Substitutions in a minibinder against a DUF1918 domain-containing protein

The binder covers a surface of the DUF1918 domain-containing protein built from strands, adjoining loops and a short helix, with a mix of nonpolar, polar and charged side chains. All structures and binding outcomes here are computed predictions, not experimental measurements.

Target sequence: MSGERVGFRFTHADAVVKRNPQGRSRRGWVMEAVEQTTSRGTKMPAYRIRWRDSERPEIVLQHMLIADPDPTPPPEGVNLVPPAPKA

Starting binder, a helical protein of 90 residues: SVSEEEVEDLVESFLDLADGEESFDEAMPKFLKRVRKISPELYRIAKSEYERFKRAMRRRRGGGDSSGDNQLFKQFMEDLQDKFIAAIRQ

A model of the two together, with the target as the first chain:
Amino acid sequence: MSGERVGFRFTHADAVVKRNPQGRSRRGWVMEAVEQTTSRGTKMPAYRIRWRDSERPEIVLQHMLIADPDPTPPPEGVNLVPPAPKA
Amino acid sequence: SVSEEEVEDLVESFLDLADGEESFDEAMPKFLKRVRKISPELYRIAKSEYERFKRAMRRRRGGGDSSGDNQLFKQFMEDLQDKFIAAIRQ
């Protein structure tokens, strides 16, 4: 039985880059790990991301993210507290 | 012959290949090589679904929101698994 195969690569406050095949990258920080699931029950690691250039967070699948090669800590005033609950 | 559990494992292994710094486009050739070793029929299905996914992603040109990207990828994974299962049941 396939249980959780989810291996999260990132944790709270990690700096990440979302790659876009069309050439534009977007940078942000991990707020929390979020599990996504297909209709067949395949579990996919994802994250709530706080973007450097937007206060509106988004959920991004792990395979679209890499570690930011030029990480900066979140500036003062940036809220990375994840919303509850997590599971 | 390939079981349904093996199909589930195969599809999930693609997520492992897609991890890291490589793009989805770099992970797909490695995945297709694995699928081809298992079944030429599944290989043809995976190639076809990948081409459909690439076309759908191109049509999102100018859409940058992650929700749409996530949905297309989830649909790709679901279609791939559904068609693999259908193929092994015949």

At the outset, the binder meets the target mainly through helix 4, with further contacts from helices 1 and 2. Each variant is made from, and compared with, the best design so far, called the working design.

1. Histidine in place of Glu12, with alanine in place of Asp69, produces weaker predicted binding. The complex cannot be modelled reliably, so only the old contacts offer clues. Binder Glu12, in helix 1, has no consistent partner, whereas Asp69, in helix 4, forms a salt bridge with target Lys18 and rests against Met64. Losing that charge pair is a plausible cause, though the substitutions are not tested separately.

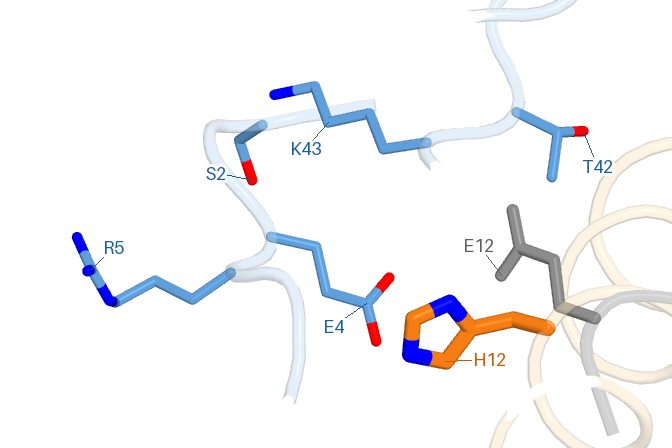
Histidine in place of Glu12 near target Glu4, Arg5 and Lys43, with the old side chain gray, the new one orange and target residues blue. Each close-up shows one of several predicted models, with close polar atoms joined by dashes; the description keeps to bonds found in a majority of the models.

2. The variant with methionine in place of Phe73 and glutamine in place of Lys74 is impaired in modelled binding. In helix 4, the phenylalanine ring covers target Met44, Leu61 and His63, while methionine meets Leu61 and Met64. The lysine hydrogen-bonds to target Gln36 and lies against Met44, both of which glutamine only grazes. Either loss could matter.

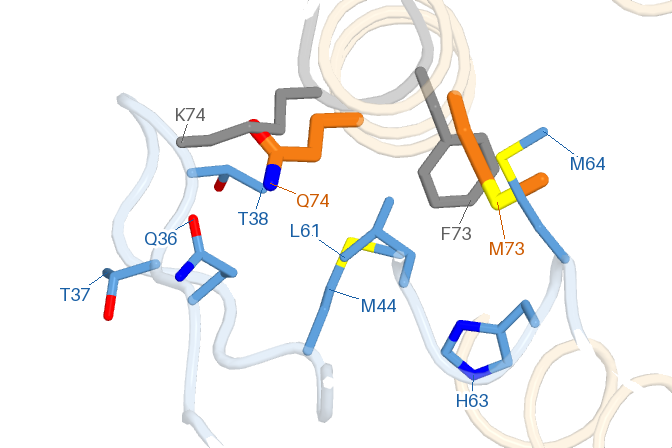
Methionine and glutamine in place of Phe73 and Lys74, with target Gln36, Met44, Leu61 and His63.

3. As a result of threonine in place of Asn70, predicted affinity is gained. Both residues hydrogen-bond to the backbone of target Ile59 and contact Leu61, so the direct contacts do not explain it. Nearby in helix 4, binder Ser66 and Asp69 now lean on target Lys18, suggesting that the compact, branched threonine seats this end of the helix better. Thr70 joins the working design.

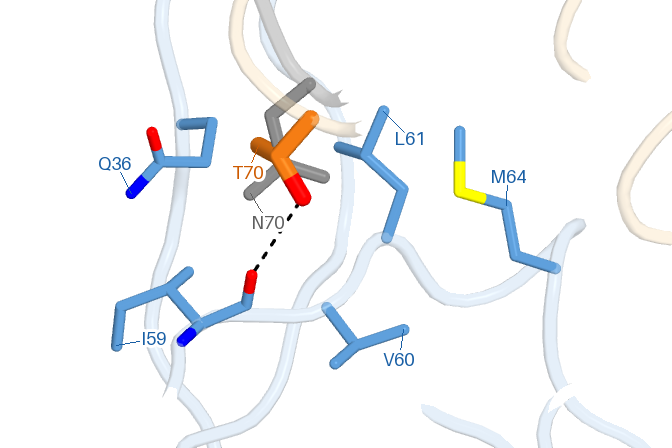
Threonine in place of Asn70, beside target Ile59 and Leu61.

4. With lysine in place of Asp82, affinity is expected to sink below that of the working design. The helix 4 aspartate forms a salt bridge with target Arg40, while lysine merely brushes Ser39. A positive side chain cannot pair with arginine in this way, which probably accounts for the loss.

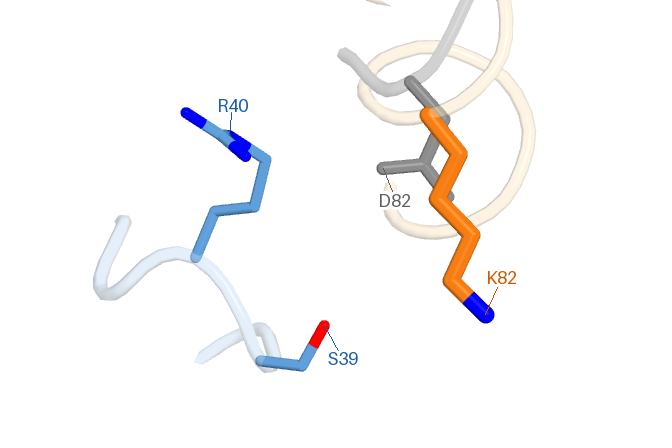
Lysine in place of Asp82, with target Ser39 and Arg40.

5. With glutamate in place of Ala18 and phenylalanine in place of Met57, computed binding falls. The helix 1 alanine sits against target His63, but glutamate finds no lasting partner. In helix 3, position 57 trades a marginal contact with target Gln22 for one with Met64. The binder also shifts, and its Phe73 leaves target Met44. That rearrangement may be the cost, and either substitution could drive it.

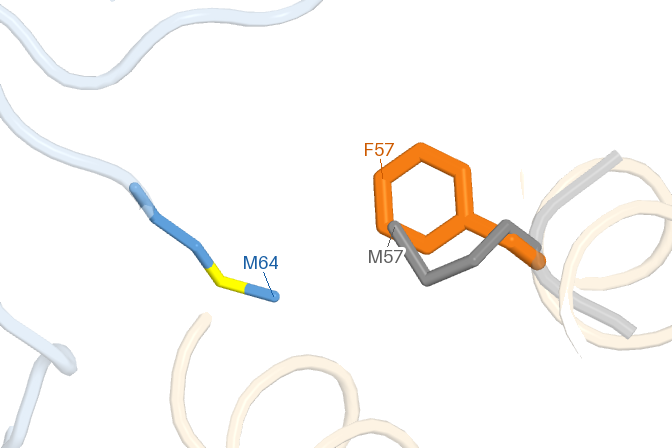
Phenylalanine in place of Met57, near target Met64.

6. Leucine in place of Glu78, with tyrosine in place of Asp82, produces far weaker predicted binding. No dependable placement of the binder emerges. In the working design, Glu78 lies against target Thr38 and hydrogen-bonds to the Ser39 backbone, while binder Asp82 pairs with target Arg40. Removing both carboxylates presumably releases this part of helix 4 from the polar loop.

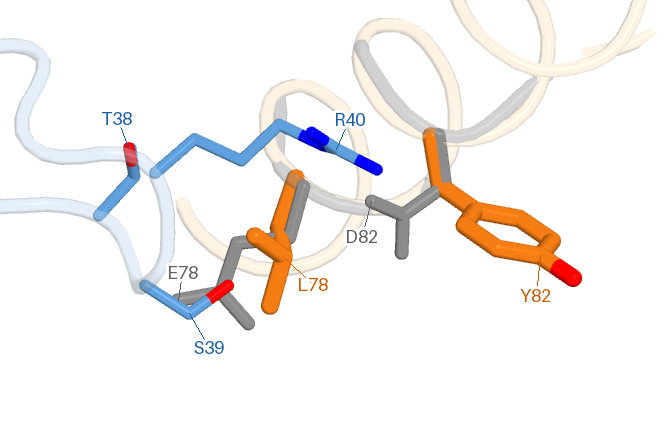
Leucine and tyrosine in place of Glu78 and Asp82, overlaid on the earlier pose with target Thr38, Ser39 and Arg40.

7. The variant with leucine in place of Ala18 and glutamate in place of Ser67 is improved in modelled binding. Leucine keeps the contact with target His63 and offers more nonpolar surface. In helix 4, Glu67 retains a backbone hydrogen bond to target Glu58, and now also lies against Ile59 and bonds to its backbone. Together, the gains apparently outweigh having a negative charge near target Glu58. Both substitutions are carried forward.

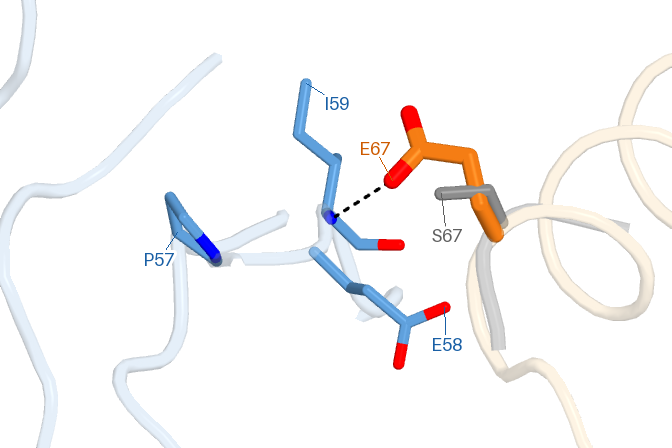
Glutamate in place of Ser67, alongside target Pro57, Glu58 and Ile59.

8. As a result of methionine in place of Phe73 and aspartate in place of Glu78, predicted affinity is lost. Methionine reaches target Met44, Leu61 and His63 but misses Met64, which the ring by now also covers. Aspartate still engages the target from Thr38 to Arg40, yet binder Ser66 and Glu67 lose contacts farther along the helix. Poorer coverage by methionine, or a tug from the shorter acid, could be responsible.

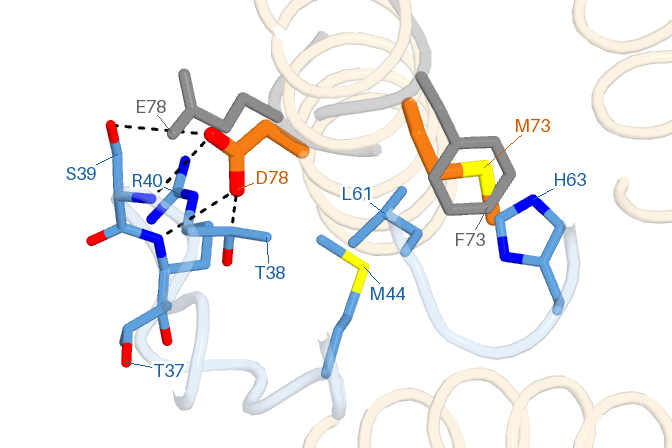
Methionine and aspartate in place of Phe73 and Glu78, with target Thr38, Arg40, Met44, Leu61 and His63.

9. With glutamate in place of Asp19, affinity is expected to stay about level with the working design. The helix 1 aspartate hydrogen-bonds to target Gln62 and has a backbone hydrogen bond with Arg9; the longer glutamate rests against target Arg5 instead. The exchange seems roughly even, and Asp19 stays.

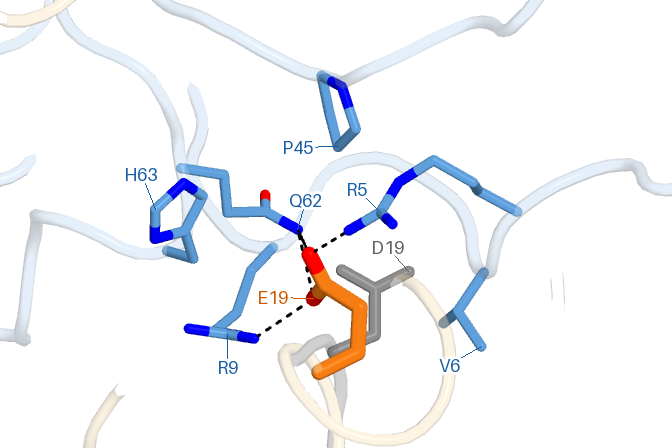
Glutamate in place of Asp19, among target Arg5, Arg9 and Gln62.

10. With valine in place of Ile85, computed binding stays roughly level. Both branched side chains touch target Arg40 from the far end of helix 4, so isoleucine's extra carbon appears to add little. The working design is unchanged.

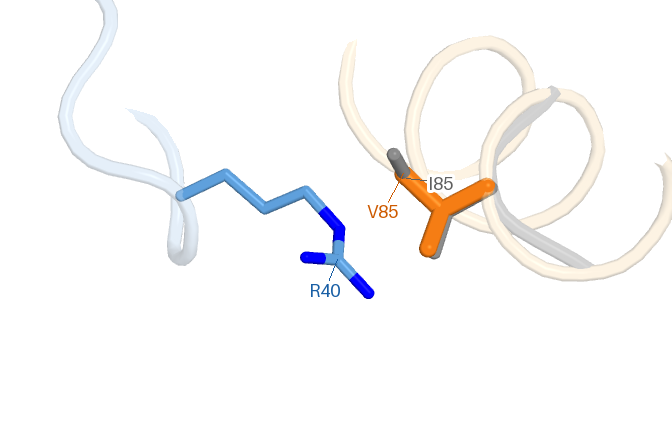
Valine in place of Ile85, next to target Arg40.

11. Leucine in place of Glu21, together with valine in place of Ile85, leaves predicted binding essentially unaltered. Neither residue at loop position 21 engages the target consistently, and valine again preserves the contact with target Arg40. Neither substitution is kept.

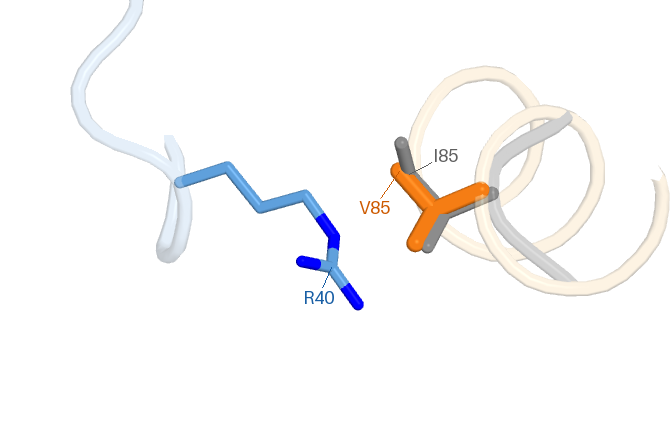
Target Arg40 with valine in place of binder Ile85.

12. The variant with glutamate in place of Phe24 is improved in modelled binding. This helix 2 phenylalanine touches target His63 in the starting complex but has no stable contact in the working design. Glutamate both lies against His63 and hydrogen-bonds to it, a polar interaction the phenyl ring lacks. Binder Glu21 also gains a salt bridge with target Arg9. Both effects may contribute, and Glu24 is kept.

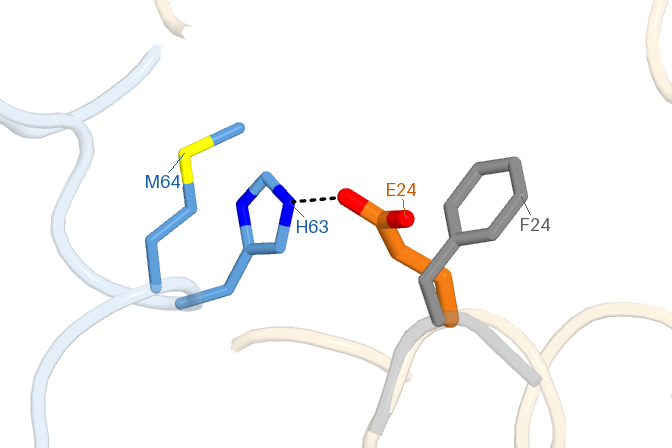
Glutamate in place of Phe24, with target His63 and Met64.

13. As a result of glutamate in place of both Asp19 and Ser66, predicted affinity is gained. Asp19 by now only skims the target, whereas Glu19 forms a salt bridge with target Arg9 and a hydrogen bond with Gln62. In helix 4, Glu66 keeps serine's contacts and adds salt bridges to target Lys18 and Arg26. Long acidic side chains seem well matched to these basic partners. The neutral result of variant 9 points toward Glu66, but Glu19 makes different contacts there, so the credit remains uncertain. Both enter the working design.

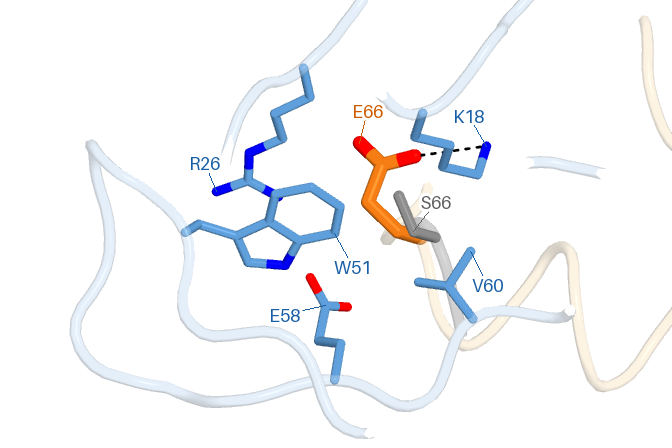
Glutamate in place of Ser66, among target Lys18, Arg26, Trp51 and Glu58.

14. With isoleucine in place of Leu15 and leucine in place of Phe73, affinity is expected to drop. Position 15, in helix 1, still meets target Met44, and position 73 still meets target Met44, Leu61, His63 and Met64, so their partners offer no explanation. Leucine may fill the patch less fully than a flat ring, or isoleucine's branching may suit the helix less well.

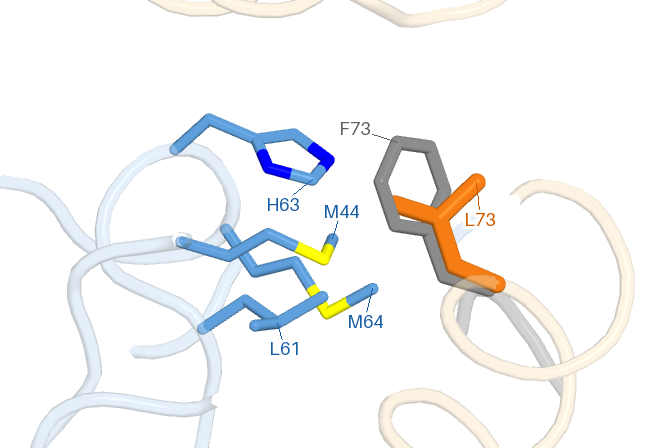
Leucine in place of Phe73, facing target Met44, Leu61, His63 and Met64.

15. With histidine in place of Asp65 and aspartate in place of Gln71, computed binding falls. The loop aspartate sits near the like charge of target Glu58, and the helix 4 glutamine grazes target Gln36; neither replacement holds a contact. Removing a repulsion ought to help, but binder Glu66 loses its salt bridge to target Lys18 and its packing against Lys18 and Arg26. The damage may therefore be indirect.

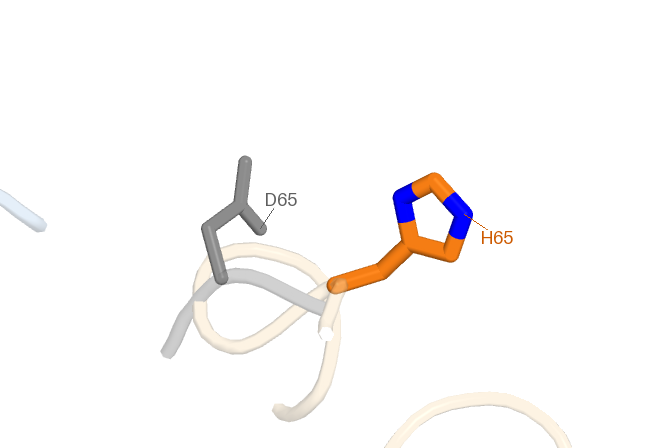
Histidine in place of Asp65, with the old binder overlaid on the new pose and no target residue near enough to draw.

16. Lysine in place of Glu24 produces weaker predicted binding. Lysine still lies against target His63, but its hydrogen bond goes to that residue's backbone. A carboxylate is probably the better partner for the histidine ring, and a positive charge may be unwelcome on a surface with several basic residues.

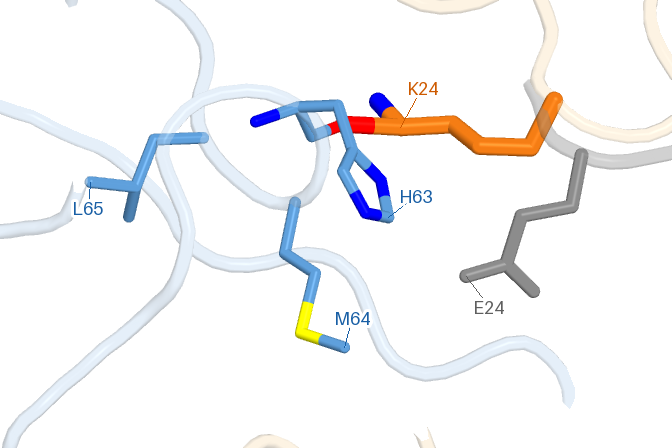
Lysine in place of Glu24, with target His63, Met64 and Leu65.

17. The variant with tryptophan in place of Gln81 is severely impaired in modelled binding. The helix 4 glutamine hydrogen-bonds to target Thr38 and Thr42 and lies against Arg40. With tryptophan, there is no trustworthy bound structure. The bulky indole probably neither fits this polar niche nor reproduces the amide's hydrogen bonds.

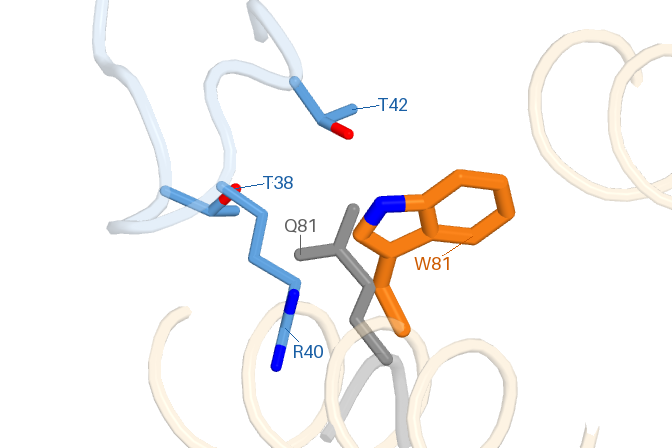
Tryptophan in place of Gln81, overlaid on the earlier pose with target Thr38, Arg40 and Thr42.

The best design overall is variant 13, which differs from the start by Leu18, Glu19, Glu24, Glu66, Glu67 and Thr70. It is predicted to bind far better than the starting binder, and its interface is modelled with confidence.

Final sequence: SVSEEEVEDLVESFLDLLEGEESEDEAMPKFLKRVRKISPELYRIAKSEYERFKRAMRRRRGGGDEEGDTQLFKQFMEDLQDKFIAAIRQ

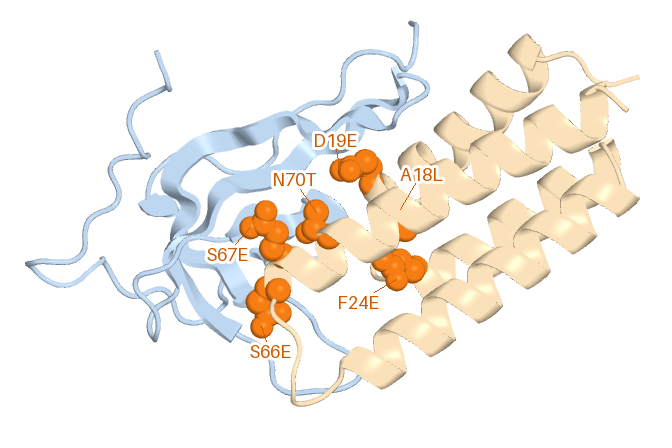
The whole final complex, with the target pale blue, the binder pale orange and side chains that differ from the start as orange spheres.

Against this target, the predictions favor a helix with a nonpolar center and polar, largely acidic flanks. At the center, binder Phe73 covers target Met44, Leu61, His63 and Met64, supported by binder Leu15, Leu18 and Lys74, while the compact Thr70 bonds to the target's strand backbone. On one flank, binder Glu66 and Asp69 pair with target Lys18, and Glu66 also reaches Arg26. On the other, binder Glu78, Gln81 and Asp82 hold the target loop around Arg40. From helices 1 and 2, Glu19 and Glu24 supply acidic partners for target Arg9 and His63. Binder position 85 accepts isoleucine or valine.

The predictions argue against positive charge at binder positions 24 and 82 and against a bulky aromatic at 81. They also disfavor giving up the ring at 73 or the acids at 69 and 78, although that evidence comes only from paired substitutions.